Q: The target is a bacterial GIY-YIG nuclease family protein: MTSGIYQLLIYLPYKVDIEIGKLGRFQFKSGYYVYTGSAMNGLESRITRHKRKQKRLHWHIDYLLEYAEIIDAVTYPTKDRLECAFNNRILLMQNCQIPVKYFGSSDCNCITHLLYFEEKPNIAP

The starting design is a 64-residue minibinder: QFSLEQRVEMFRKVAAEVERAAERSRRESSPDARSNARYYGWFLADLEQLERELAEERRREREQ

Predicted starting complex, target first:
Amino acid sequence: MTSGIYQLLIYLPYKVDIEIGKLGRFQFKSGYYVYTGSAMNGLESRITRHKRKQKRLHWHIDYLLEYAEIIDAVTYPTKDRLECAFNNRILLMQNCQIPVKYFGSSDCNCITHLLYFEEKPNIAP
Amino acid sequence: QFSLEQRVEMFRKVAAEVERAAERSRRESSPDARSNARYYGWFLADLEQLERELAEERRREREQ
């Protein structure tokens, strides 16, 4: 079991309103999203779960993934707690927009862990 | 949107945490530690590039 940080590149093909658990209801633009998360009990298992369409909704990202498709995933095996640092690398990219504050960020001081781009971003190192 | 100066400042705030993790990785001579040091190196290289861009911007401003 390998723990670490992962980033999902997600495509949403059309605008849609989504109720994100108890966070609220938000309008999501079509385009590309990058989600940063961590997995303590296996990166591959977590990524595989995110790709399933039939699952019990638990995390904020689960609600978006009902409508959107994961088109790439990058993993960083590590025991260091650097999820926020890796998220900031994406947050600070040119043309990045914040669709929903506090999305997936209860464990850190980042404003959000879901970031939006009109054009496909390059999230590889 | 963030200005170049703001992006550099925000990167610097998290870079200390990444630098400490990189130091731990270099001291731990293992395959996992070496792999982690590479990831952290890529992050720190992004900061170095942004700092070069900021320095260039400030030089152009002084030439006026």
């Amino acid at each position: 079991m390998t723990s670490g940080i992962y980033q999902l590149l997600i495509y949403l093909p059309y605008k849609v309103d989504i109720e994100i658990g108890k966070l609220g209801r938000f309008q999501f633009k079509s385009g590309y999203y990058v989600y940063t998360g961590s997995a303590m009990n296996g990166l591959e298992s977590r990524i595989t779960r995110h790709k399933r369409k039939q699952k019990r909704l638990h995390w904020h990202i689960d609600y978006l993934l009902e409508y959107a498709e994961i088109i790439d995933a990058v993993t960083y095996p590590t025991k260091d707690r650097l999820e926020c640092a890796f998220n900031n690398r994406i947050l600070l990219m040119q043309n990045c927009q914040i669709p929903v504050k506090y999305f997936g960020s209860s464990d850190c001081n980042c404003i959000t862990h879901l970031l939006y781009f009109e054009e496909k971003p390059n999230i590889a190192p | 949107q963030f200005s170049l100066e703001q992006r550099v400042e925000m990167f610097r705030k998290v870079a200390a945490e990444v630098e400490r993790a990189a130091e731990r990785s270099r001291r731990e001579s293992s395959p996992d530690a070496r792999s982690n040091a590479r990831y952290y190196g890529w992050f720190l290289a992004d900061l170095e590039q942004l700092e070069r861009e900021l320095a260039e911007e400030r030089r152009r401003e002084r030439e006026q």

Where do they meet?

A: The binder's first helix lies along target L82, A85, R89 and L92. Its second reaches target Y76, P77, T78, D80, F86 and P125, and binder D46 forms a salt bridge with target R89. All structures and binding effects here are computed, not measured. Each mutant is built on and compared with the reference, the best design so far.

Q: What does R7G + F43R do to the binder?

A: R7 touches target L92 and hydrogen-bonds to its backbone, while F43 rests against target A85 and R89. Predicted affinity is far lower, and no reliable pose emerges. Glycine may weaken the helix, and arginine may repel R89.

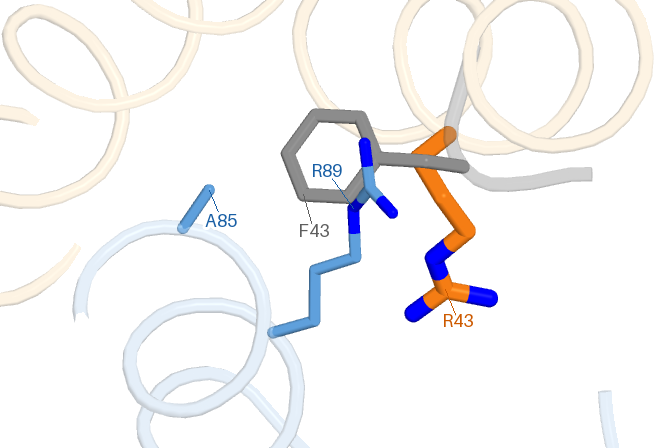
F43R near target A85 and R89, with the old side chain gray, the new one orange and target residues blue. Throughout, dashed lines are the polar contacts of just the one model drawn; only those that persist from model to model count as bonds in the text.

Q: And E17Q + Y39R?

A: E17 touches target L82; Y39 lies against target Y76, P77 and F86. The mutant comes out behind in the prediction, with its placement uncertain. That largely nonpolar patch may prefer a ring to a charge, though neither mutation is isolated.

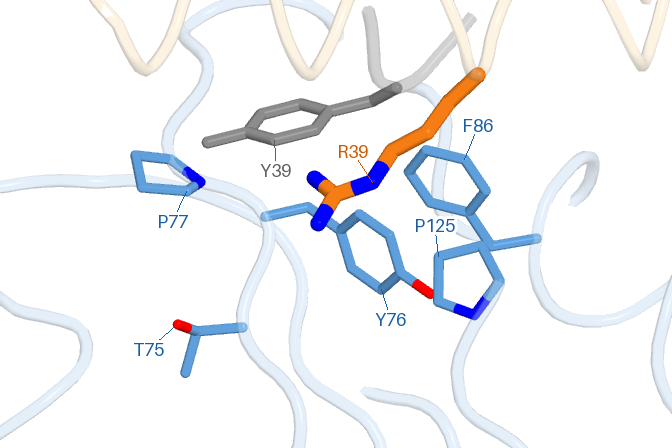
Y39R with target Y76, P77 and F86.

Q: What about M10N + F11I?

A: Both original residues contact target L92, and F11 also meets target R89. Predicted binding is about unchanged, so the starting design remains the reference. Both replacements still reach L92, which may be enough.

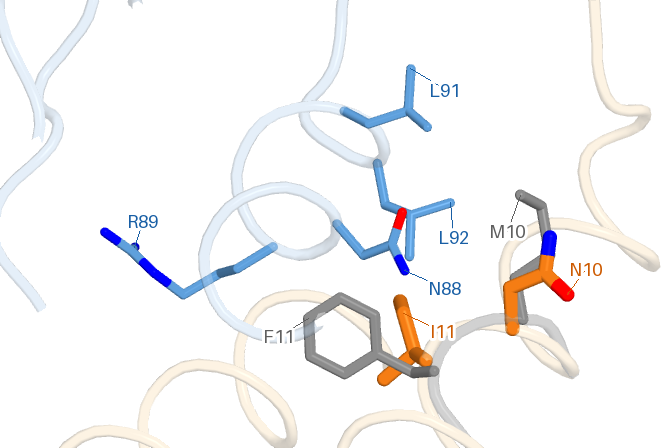
M10N + F11I with target N88, R89, L91 and L92.

Q: How does R7S + Y40I fare?

A: R7 bonds to the backbone of target L92. Y40 hydrogen-bonds to target T78 and D80 and leans on L82 and F86. The predicted gain is large, and this becomes the reference. S7 only grazes L92 and I40 has no consistent partner, but binder F2, F11 and V14 gain contacts with target I98, N88 and C84, respectively. Removing bulk may let the helices settle differently.

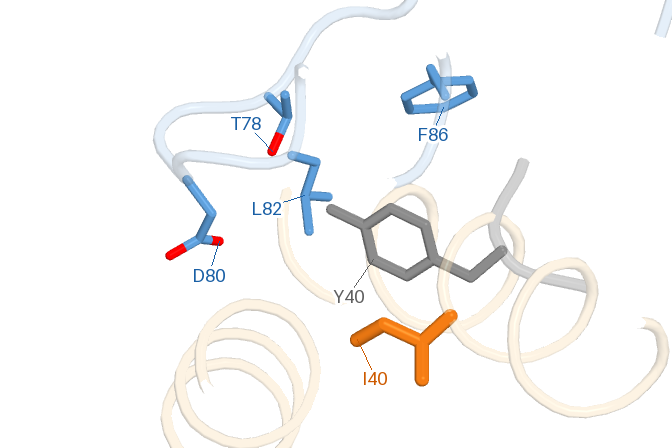
Y40I with target T78, D80, L82 and F86.

Q: What happens with V18S + S35K?

A: V18 just brushes target L82 and A85, as S35 does target P77. The mutant is predicted to bind far worse. S18 makes no lasting contact, K35 stays peripheral, and binder M10 loses its backbone hydrogen bond to target N88. These changes hardly explain so large a loss.

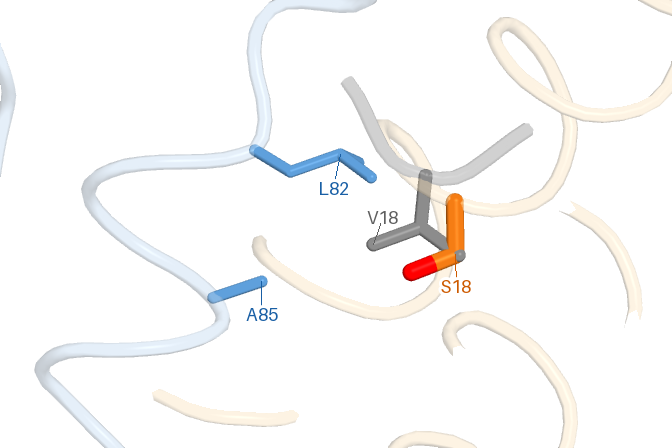
V18S with target L82 and A85.

Q: And F11M + Y39F?

A: F11 touches target N88 and L92. Y39 nestles among target Y76, P77, T78, L82 and F86, hydrogen-bonding to the P77 backbone. Predicted affinity is lower. M11 keeps L92, while F39 moves to target A85, F86 and R89, perhaps because it lacks the anchoring hydroxyl.

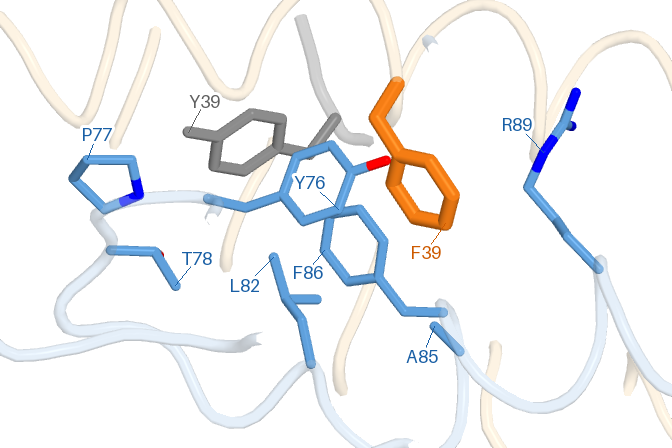
Y39F with target Y76, P77, A85, F86 and R89.

Q: What about Q1Y + N36F?

A: Q1 skims target C96 and Q97, and N36 hydrogen-bonds to target T78 and D80. This pair comes out far behind in the prediction, without a dependable pose. Phenylalanine's side chain cannot make those bonds, a plausible cause, although Q1Y may contribute.

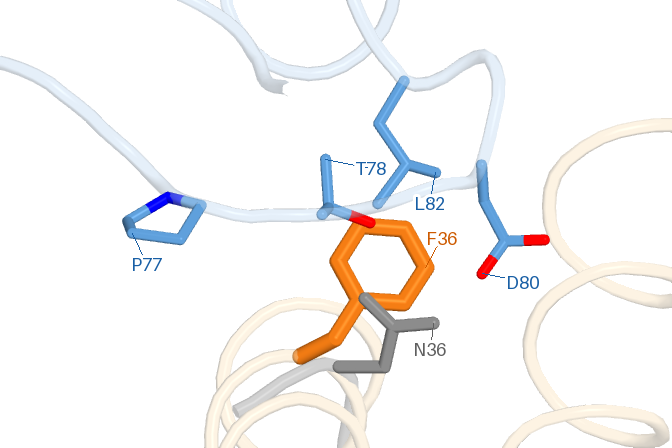
N36F, laid onto the reference's pose, near target T78 and D80.

Q: What does W42E do?

A: W42 spans target Y76, F86, R89 and P125. There is a large predicted loss. E42 forms a salt bridge with R89, which apparently cannot replace the nonpolar packing, and binder Y39 loses its bond to target P77.

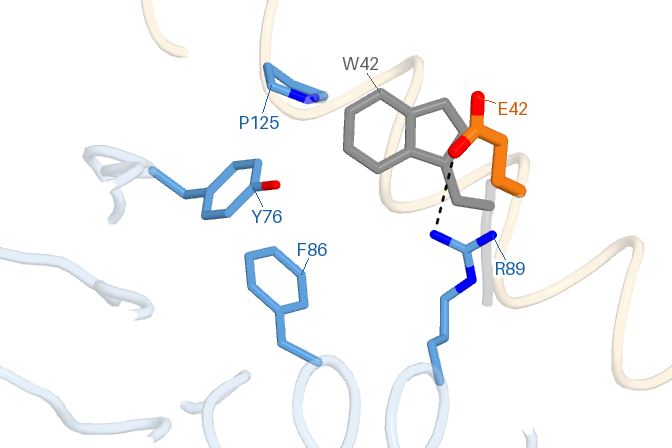
W42E with target Y76, F86, R89 and P125.

Q: And Y39F by itself?

A: Y39 holds the backbone of target P77 while sitting against Y76 and F86. Predicted affinity is far lower. The ring again moves toward target A85 and R89, and binder W42 loses Y76 and F86, suggesting that the hydroxyl positions both rings. F11M may have softened this loss in the earlier pair.

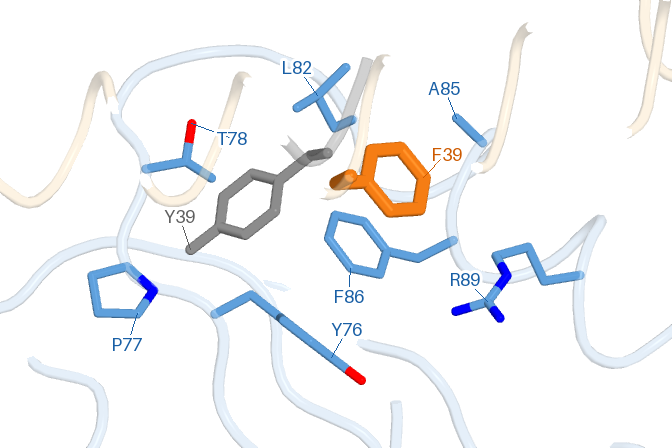
Y39F alone, with target Y76, P77, A85, F86 and R89.

Q: How about M10T?

A: M10 touches target L91 and has a backbone hydrogen bond with target N88. The mutant is predicted to bind worse. T10 keeps the bond but loses L91, probably because threonine is too short.

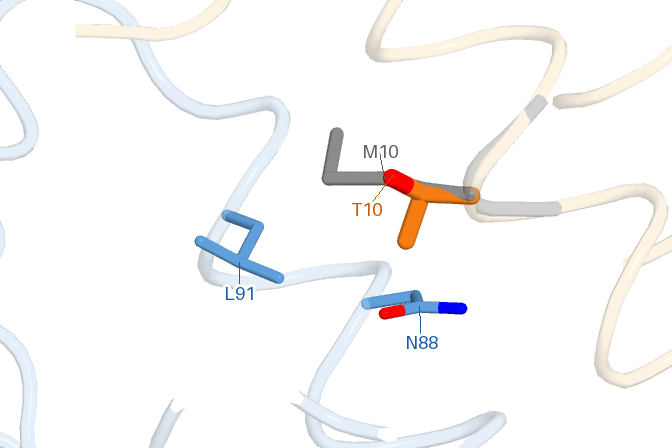
M10T with target N88 and L91.

Q: And V14I + N36Y?

A: V14 contacts target C84, while N36 bonds to target T78 and D80. The predicted loss is large. I14 meets target A85 instead, and Y36 keeps a bond to D80 but merely touches T78. Extra bulk at either position may disturb the fit.

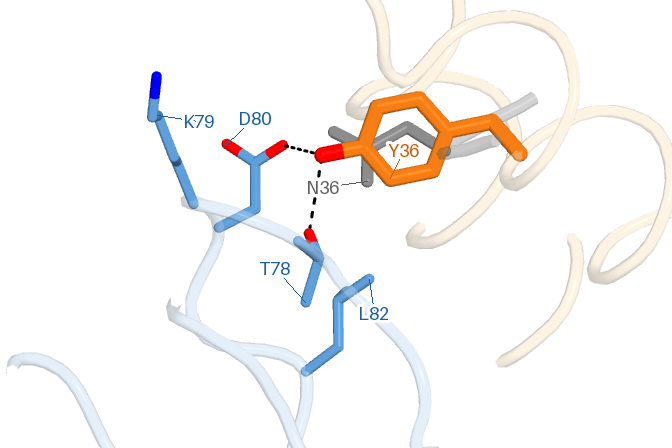
N36Y with target T78, K79, D80 and L82.

Q: What comes of N36K + Y39I?

A: N36 and Y39 supply hydrogen bonds to target P77, T78 and D80. The mutant falls far behind in the prediction and cannot be placed with confidence. Losing the short amide and the tyrosine ring together probably unseats the second helix.

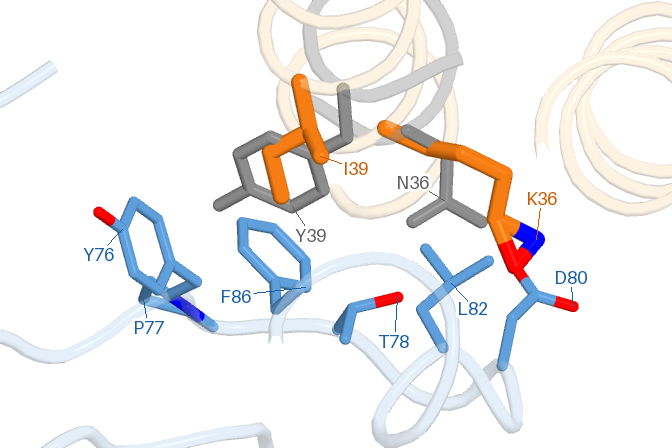
N36K + Y39I with target Y76, P77, T78, D80 and F86.

Q: What about M10K + W42M?

A: M10 meets target N88 and L91; W42 covers target Y76, F86, R89 and P125. Predicted affinity is higher, and both mutations join the reference. K10 lies against target L92, and M42 retains Y76 and P125. Binder F2, F11 and V14 switch to target L92, R89 and N88, respectively. Methionine seems to preserve packing that glutamate cannot, and lysine offers reach that threonine lacks, but their contributions cannot be separated.

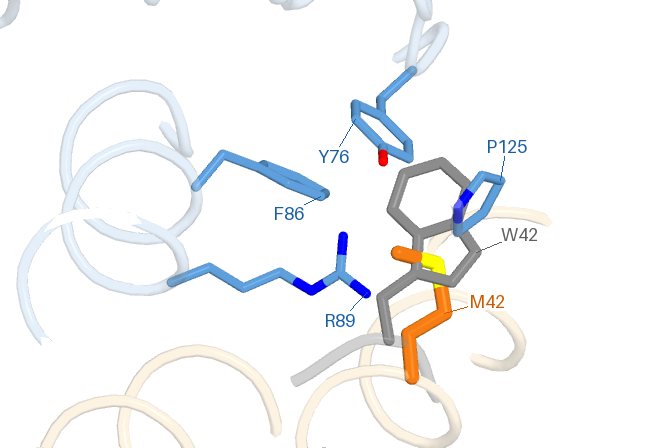
W42M with target Y76, F86, R89 and P125, the old binder laid onto the new pose.

Q: And F11E + Y39H?

A: F11 rests on target R89 and L92, and Y39 on target Y76, P77 and F86. This mutant is predicted to bind far worse, and its pose is unresolved. Both replacements are more polar, which likely weakens the packing of both helices.

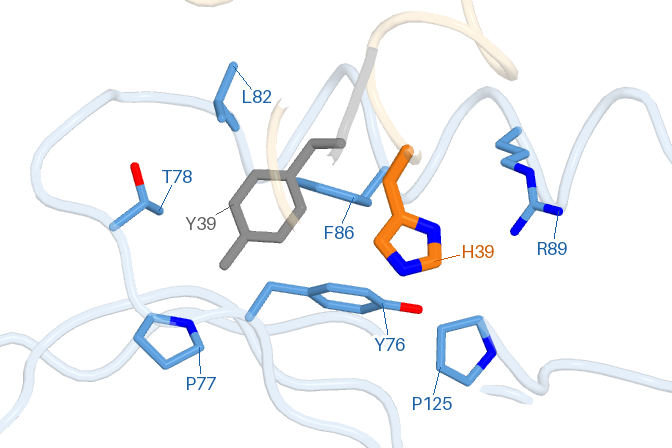
Y39H with target Y76, P77 and F86.

Q: How does L4I + F43L fare?

A: L4 scarcely reaches target Q94, while F43 sits against target A85, F86 and R89. Predicted affinity is much lower. I4 has no stable contact. L43 keeps the ring's partners and adds target L82, but the binder shifts and its F11 loses target R89 and L92. The ring may help hold the binder in register.

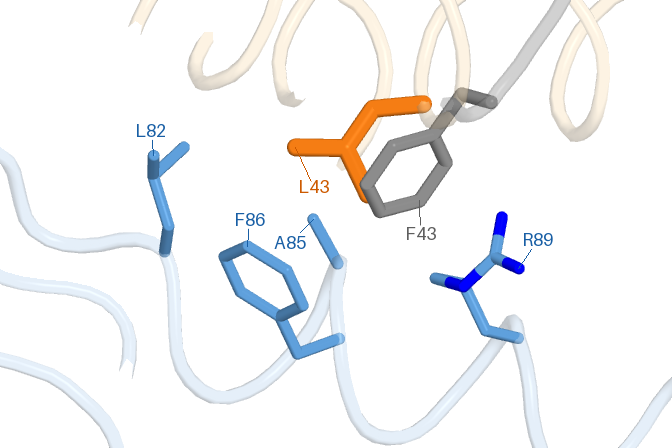
F43L with target L82, A85, F86 and R89.

Q: What does S7R do?

A: S7 now hydrogen-bonds to the backbone of target L92. The mutant comes out far ahead in the prediction and becomes the reference. R7 keeps that bond and adds contact with target Q94, probably thanks to its length. Since this restores the starting residue, Y40I may account for the earlier gain, though the backgrounds differ.

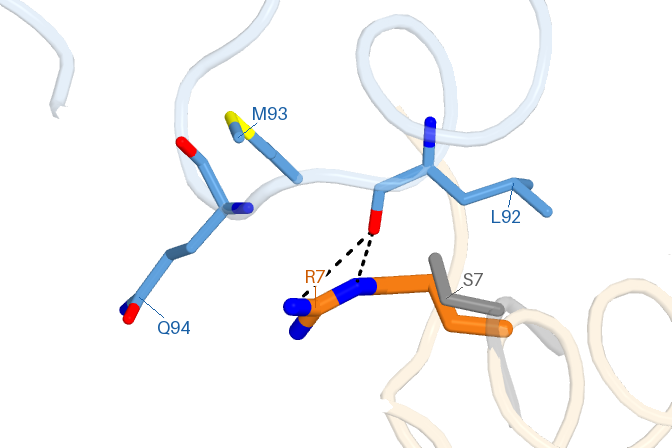
S7R with target L92, M93 and Q94.

Q: Which design is best overall?

A: The one carrying M10K + Y40I + W42M, which has a confidently modelled interface and is predicted to bind far better than the start: QFSLEQRVEKFRKVAAEVERAAERSRRESSPDARSNARYIGMFLADLEQLERELAEERRREREQ

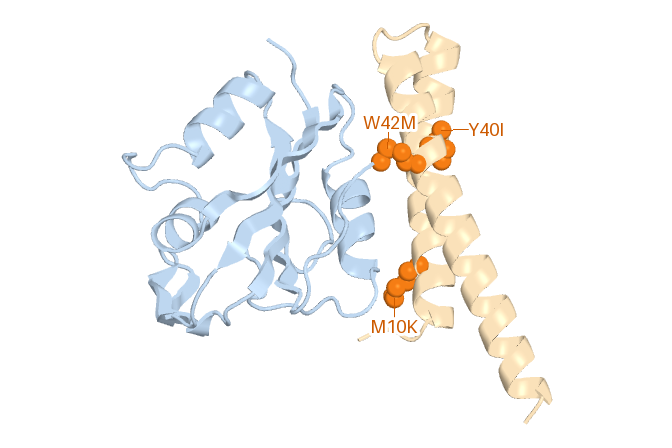
The whole final complex, with the target pale blue, the binder pale orange and side chains that differ from the start as orange spheres.

Q: What does this target want from a binder?

A: On the first helix, the predictions favor long side chains at 7 and 10 reaching target L92, with nonpolar residues at 11 and 14 against the target helix from A85 to L92. On the second, they favor a short amide at 36 for target T78 and D80, and tyrosine at 39, whose hydroxyl appears to anchor it to the backbone of target P77. Methionine at 42 covers target Y76 and P125, phenylalanine at 43 meets target A85, F86 and R89, and aspartate at 46 pairs with R89. Position 40 seems to need no direct contact.

The clearest things to avoid are losing the hydroxyl at 39, glutamate at 42, threonine at 10 and serine at 7. Less certainly, because the mutations come in pairs, the predictions also disfavor bulky residues at 36 and replacing the ring at 43.